Nanobody design against a Rhodoligotrophos RidA family protein

This site on a RidA family protein from Rhodoligotrophos posed a problem of mixed chemistry. A binder had to accommodate the target's charged R60, E64 and D72, the exposed backbone around G67, and a nonpolar patch formed by V6, P8 and P9. All structures and binding effects described here were model predictions, and experiments might show something different.

Target sequence: MTVQRVNPPTMMKPFGSYCQATRRGNIVATAGVAAIDKDGKIVGGNDIEAQTRATLDNLRYALESVGASLADVLKVTVFITDFANYKGFNKAFDEYFANNPPARATVRADLVLKELLIEIDAIAVVA

Starting nanobody: EVQLVESGGGVVQPGGSLRLSCVASRITVKLYSTAWYRQTPGNQRDWLATIFKGGEIFYADSVKGRFTVSRDNAKNTVYLQMNSLRPEDTALYYCRDLRYDYWGQGTLVTVSS

Backbone model:
């Protein structure tokens, strides 16, 4: 089986040598996605709930581009710039995952663009 | 309740063509992404293609150039046109709604002489 490498037009073109989504067999991985639209503009302002929703919409786009859905997600890694935003992040996250909660790690990290509050990646398996 | 119903499967000779249909009820295919998959016995489902709500289409490398997806919004139907069929295309073919995560029951395609 070869690796499928996809950059959906609903998402920003990668800055470097990565793809928004990859798939090999039933295993899917996404890039770290954030609140950035297809034109590279940061969206959602200084609002963790708005940025989390935009980030998870991008995660959905990446998954769907290779035939997966949020329900296929086994694991997410969450990079958050400030733990004061943890509660607001969780509120928005539950809108997407309450019925199919993945395994999750949440860590504080600085992100490449200063305006970003959160970045999420996922591993999914399609049965 | 949401339903996806595939049809159009059958027996075809190598090199032949088939058109599969995926008819949706209680969801609107124009508003959500739909994927086509296939499965052979004892194997995992293979992703074939995705059509986004905006109409953009992505194909797996294994079927690019031979399979075409289209959508008829008036009939709430997504199609898979399969050309230049090979024995290895023999499988149960599924459509899947990627927003609400519903699968159809599948339609069997058999490619043999």
């Amino acid at each position: 089986m070869t690796v499928q490498r996809v950059n959906p037009p609903t998402m920003m073109k990668p800055f470097g040598s990565y793809c928004q989504a990859t798939r090999r067999g039933n295993i899917v991985a996404t890039a770290g996605v954030a609140a950035i639209d297809k034109d590279g503009k940061i969206v959602g302002g200084n609002d963790i709930e708005a940025q989390t929703r935009a980030t998870l919409d991008n995660l959905r786009y990446a998954l769907e581009s290779v035939g997966a859905s949020l329900a296929d997600v086994l694991k997410v890694t969450v990079f958050i710039t400030d733990f004061a935003n943890y509660k607001g992040f969780n509120k928005a996250f539950d809108e997407y995952f309450a019925n199919n909660p993945p395994a999750r790690a949440t860590v504080r990290a600085d992100l490449v663009l200063k305006e970003l509050l959160i970045e999420i990646d996922a591993i999914a398996v399609v049965a | 309740e949401v339903q996806l119903v595939e049809s159009g499967g059958g027996v075809v000779q190598p090199g032949g063509s088939l058109r599969l249909s995926c008819v949706a009820s209680r969801i609107t295919v124009k508003l959500y992404s739909t994927a086509w998959y296939r499965q052979t016995p004892g194997n995992q489902r293979d992703w074939l293609a995705t059509i986004f709500k905006g109409g953009e289409i992505f194909y797996a490398d294994s079927v690019k150039g031979r399979f075409t997806v289209s959508r008829d919004n008036a009939k709430n139907t997504v199609y898979l046109q399969m050309n230049s069929l090979r024995p290895e295309d023999t499988a149960l073919y599924y459509c899947r709604d990627l927003r609400y995560d519903y699968w159809g029951q599948g339609t069997l395609v058999t490619v043999s002489s």

Residues were numbered sequentially along each chain, without an antibody numbering scheme. A script chose the edits, all in the nanobody, and each mutant was built on and compared with the incumbent, the best design up to that point.

Mutant 1. T50H and F52Q altered CDR2, where T50 hydrogen-bonded to the backbone of target E64 and G67, and F52 lay against target P8, T10, E64 and S65. The mutant was expected to be a much weaker binder. No reliable complex emerged. Histidine may have crowded the backbone, or glutamine may have been a poor substitute for the ring's broad surface.

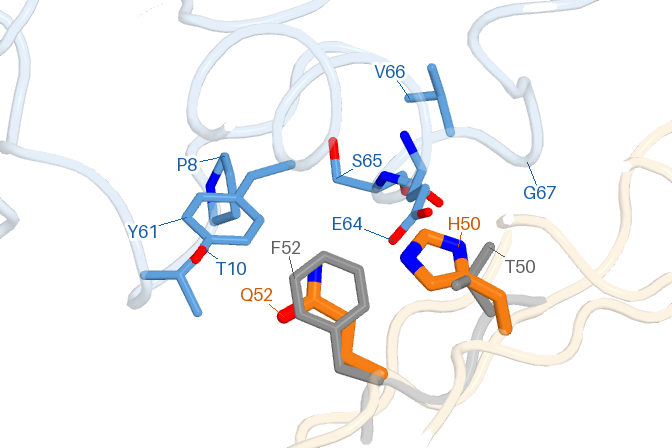
T50H and F52Q, overlaid on the incumbent's pose near target P8, T10, E64 and G67, with old side chains gray, new ones orange and target residues blue. These views use one predicted model apiece and draw its polar contacts as dashes; the text follows the consensus of the predictions, so the two can differ.

Mutant 2. E56D shortened a CDR2 side chain resting on target P9, while D101N neutralized a CDR3 residue that touched target A71 and sat near D72. This pair was expected to give a stronger binder and became the incumbent. D56 still met P9, and N101 hydrogen-bonded to target S69. Relief of repulsion with D72 was a plausible reason, although the edits were not tested separately.

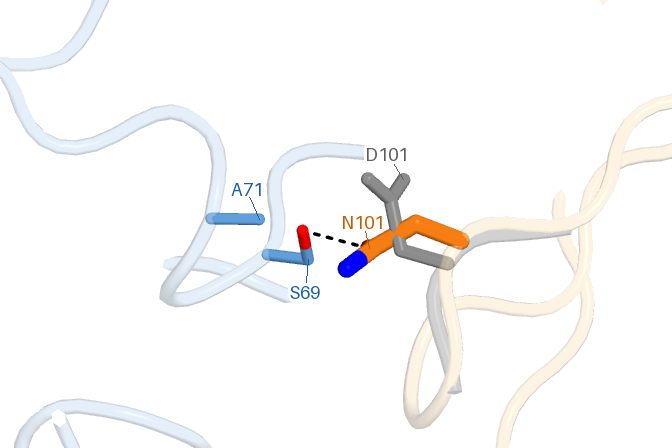
D101N beside target S69 and A71.

Mutant 3. T50G removed the side chain that bonded to the target backbone, and L98A trimmed a CDR3 leucine lying on target E64 and G67. A much weaker binder was expected, and the model could not place it with confidence. Both edits took material from the middle of the interface, probably leaving gaps.

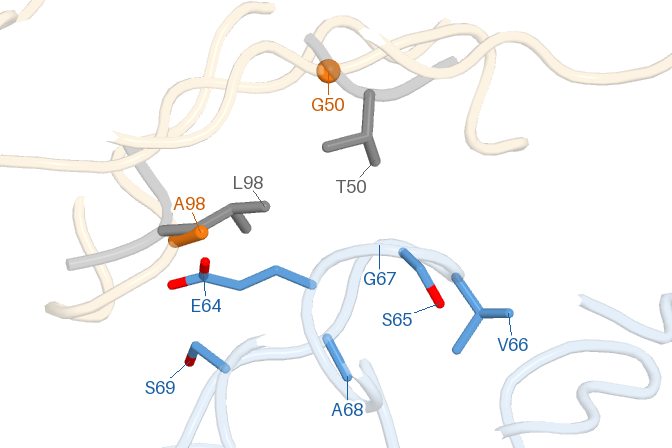
T50G and L98A with target E64 through S69.

Mutant 4. F58Y added a hydroxyl to the CDR2 ring covering target V6, P8, P9 and S65. R96Y replaced the CDR3 arginine that formed a salt bridge with target D72 and a hydrogen bond to the G67 backbone. The result was expected to bind far more weakly and had no dependable pose. Losing the charge pair could explain this, as could pushing a hydroxyl into a nonpolar patch.

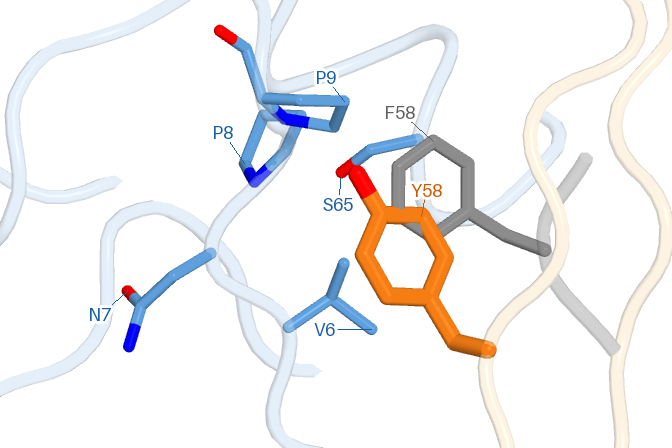
F58Y near target V6, P8, P9 and S65.

Mutant 5. T50V exchanged the backbone-binding hydroxyl for a methyl, and F52Y extended the ring then touching target Y61, E64 and S65. This was expected to be a far weaker binder, with no settled binding mode. Valine resembles threonine in shape but cannot make its side-chain hydrogen bonds, which may have mattered; the tyrosine could also have lacked room.

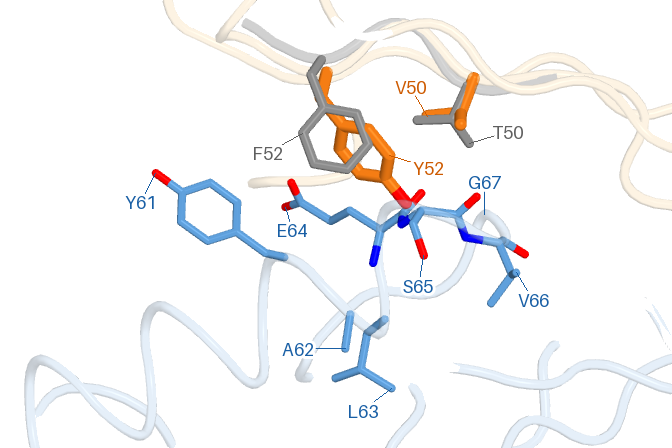
T50V and F52Y, overlaid on the incumbent's pose along target Y61 through G67.

Mutant 6. D56L and N101Y put larger, more hydrophobic residues in place of the aspartate on target P9 and the asparagine bonded to target S69. The prediction was for a much weaker binder. Its placement was uncertain. Tyrosine may have been too bulky to preserve the S69 bond, and any benefit from leucine next to proline was not evident.

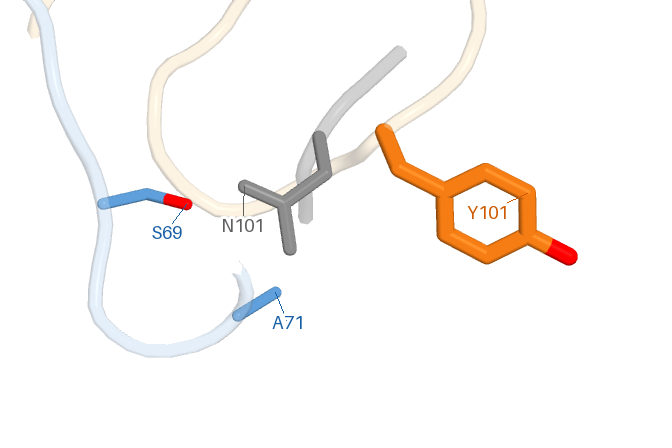
N101Y, overlaid on the incumbent's pose beside target S69 and A71.

Mutant 7. S33K lengthened a CDR1 residue hydrogen-bonded to target E64, and L98H replaced the leucine on target E64 and G67. Together they were expected to make a much weaker binder, for which no credible pose was found. Lysine complements glutamate in charge, but it may not have fitted where serine did, and histidine changed both shape and polarity nearby.

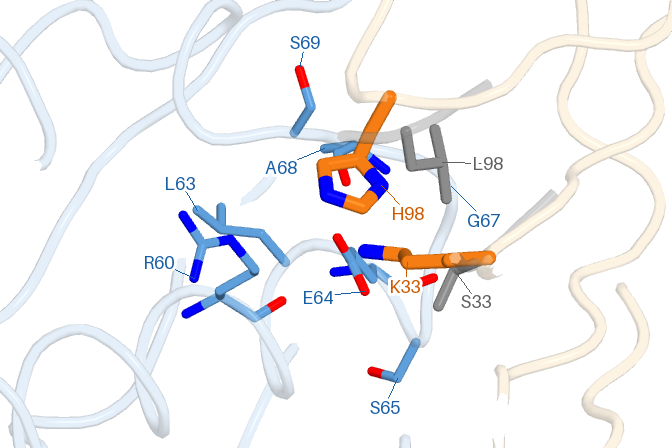
S33K and L98H, overlaid on the incumbent's pose near target R60, E64 and G67.

Mutant 8. L98I rearranged the side chain on target E64 and G67, while R99Y replaced a CDR3 arginine that lay against target R60 despite their like charges. The mutant was expected to be far weaker as a binder. It could not be docked reliably. Removing repulsion should help in principle, so suspicion fell on isoleucine, which branches closer to the backbone than leucine.

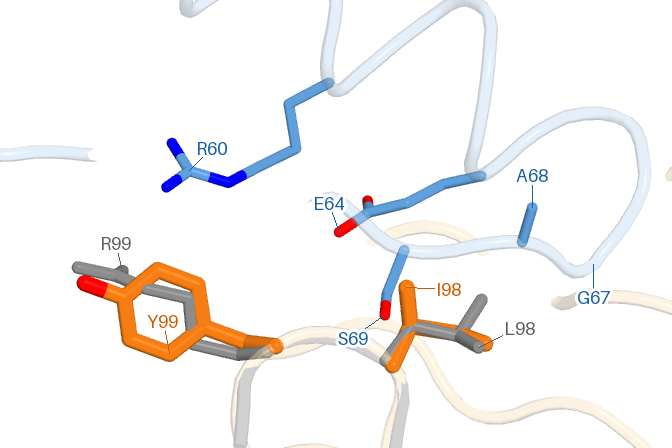
L98I and R99Y, overlaid on the incumbent's pose near target R60, E64 and G67.

Mutant 9. A35I enlarged a CDR1 alanine that only grazed target G67, and L98I again altered the leucine on target E64 and G67. Much weaker binding was expected, with no trustworthy complex. Two branched side chains may have crowded G67, or the change at 98 may have been enough alone.

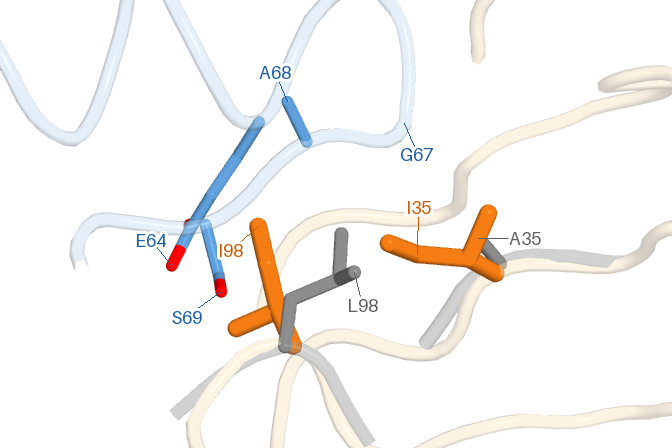
A35I and L98I, overlaid on the incumbent's pose near target E64 and G67.

Mutant 10. I57K changed a CDR2 residue with no consistent target contact, and R99Y again replaced the arginine against target R60. A stronger binder was expected, and both edits entered the incumbent. Y99 lay on R60 without the charge conflict, the backbone of binder L98 gained a hydrogen bond to target S69, and K57 made no steady contact. Tyrosine was the likelier contributor, and its acceptance here pointed further toward L98I as the problem in mutant 8.

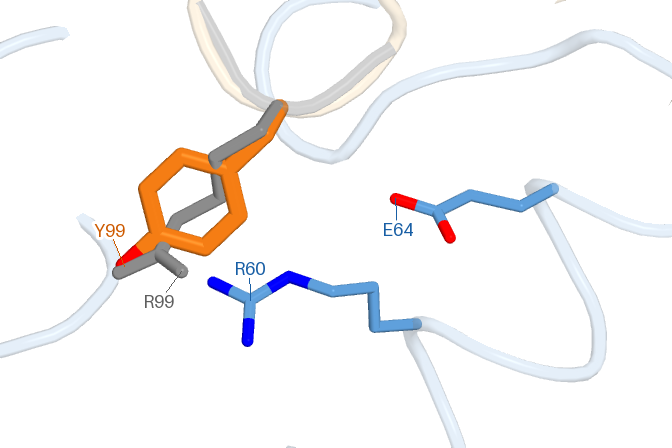
R99Y beside target R60 and E64.

Mutant 11. Y32D and T34V changed CDR1 residues that had no persistent contact with the target. The mutant was expected to be a stronger binder and took over as incumbent. D32 formed a salt bridge with target R60, though it also sat near the like-charged E64, while V34 stayed out of steady contact. Binder S33 lost its packing on E64, and binder Y37 lost its hydrogen bond and packing with target R23. The new charge pair probably outweighed these costs, but V34 might also have helped.

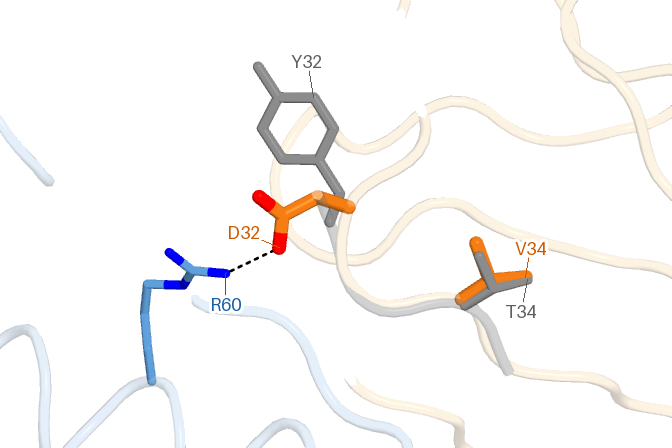
Y32D and T34V with target R60.

Mutant 12. R96D reversed the charge paired with target D72, and Y99G removed the ring on target R60. These edits were expected to yield a much weaker binder. No convincing pose remained, plausibly because an attraction had become a repulsion while R60 lost its cover.

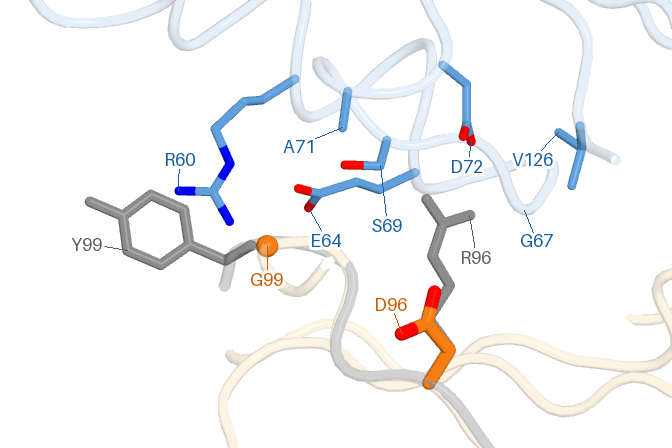
R96D and Y99G, overlaid on the incumbent's pose near target R60 and D72.

Mutant 13. L98G stripped the leucine that now touched target E64 and S69 and bonded to S69 through its backbone. N101F replaced the asparagine, by then resting on target A71. The design was expected to be a far weaker binder, and its orientation was unresolved. Glycine may have loosened CDR3 as well as removing packing, and phenylalanine may have been too large.

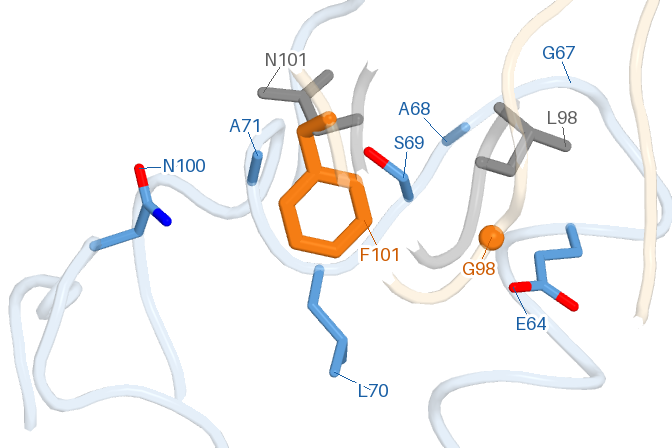
L98G and N101F near target E64, S69 and A71.

Mutant 14. D32Q neutralized the partner of target R60, and L98A shortened the leucine on target E64 and S69. This too was expected to be a much weaker binder, although a pose was obtained. Q32 had no steady contact, and A98 kept E64 but lost S69, including the backbone bond. Elsewhere, binder S33, Y37 and W47 gained packing on target E64, V126 and Q4 respectively, while W47 left target S65 and binder F52 left target P8. The gains apparently could not offset the lost salt bridge and packing.

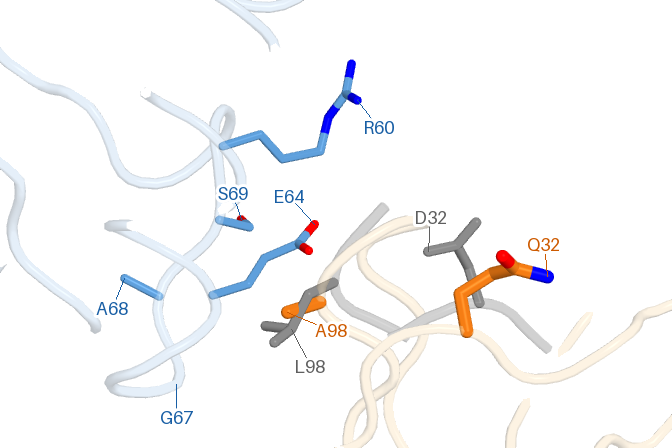
D32Q and L98A near target R60, E64 and S69.

Mutant 15. S33A deleted the hydroxyl bonded to target E64, and F52Y added one to the ring against target P8, T10, Y61, E64 and S65. Though the edits were small, a far weaker binder was expected. The model found no secure placement. The lost hydrogen bond or a crowded ring could have been responsible, the latter also fitting mutant 5.

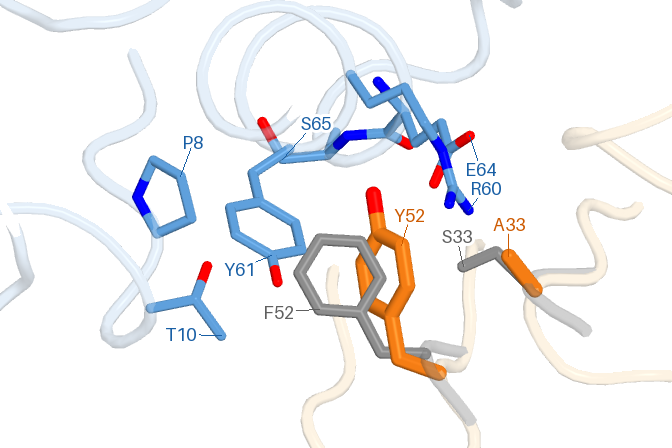
S33A and F52Y, overlaid on the incumbent's pose near target P8, Y61 and E64.

Mutant 16. D32Y restored the original tyrosine in place of the partner of target R60, and L98Y enlarged the residue on target E64 and S69. The combination was expected to be a much weaker binder and gave no firm pose. It gave up the salt bridge and probably fitted poorly at 98.

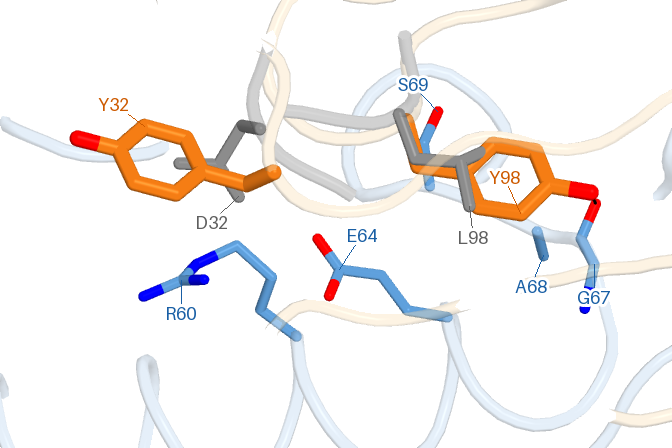
D32Y and L98Y near target R60, E64 and S69.

Mutant 17. D56L replaced the aspartate on target P9, and L98G removed the side chain on target E64 and S69. Once more the expectation was a far weaker binder, without a well-defined complex. Loss of leucine at 98 fitted the earlier pattern, but D56L had also appeared in mutant 6 and could not be cleared.

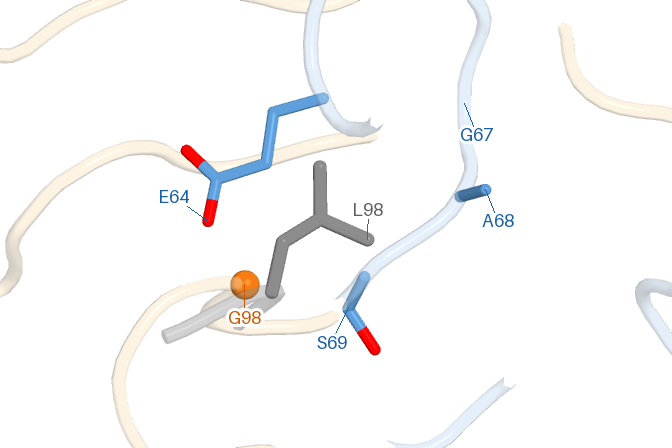
L98G near target E64, G67, A68 and S69.

The best design overall was mutant 11, carrying Y32D, T34V, E56D, I57K, R99Y and D101N. It had a confidently modelled interface and was expected to be a much stronger binder than the starting nanobody.

Final sequence: EVQLVESGGGVVQPGGSLRLSCVASRITVKLDSVAWYRQTPGNQRDWLATIFKGGDKFYADSVKGRFTVSRDNAKNTVYLQMNSLRPEDTALYYCRDLYYNYWGQGTLVTVSS

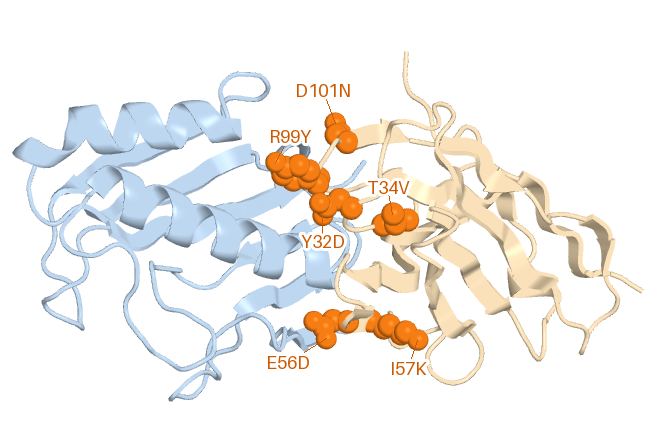
The final complex, with the target pale blue, the binder pale orange and side chains that differ from the start as orange spheres.

For this target, the predictions favored matching charges around a conserved core. Target R60 was best met by an acid at binder position 32 and a neutral aromatic at 99, and target D72 by arginine at 96 with a small neutral amide at 101. The core used small hydroxyl residues, S33 and T50, to bond to target E64, and leucine at 98 to cover target E64 and S69. Binder F52 and F58 covered the surface around target P8 and S65, D56 rested on target P9, and framework Y37 and W47 held the stretch around target G67.

The predictions argued against placing like charges opposite target R60 or D72, adding hydroxyls to the two phenylalanines, or putting bulky hydrophobic residues at 56 and 101. Every mutant that replaced binder T50 or L98 was expected to be a much weaker binder. Because edits always came in pairs, these preferences remained inferences, best supported where several different substitutions pointed the same way.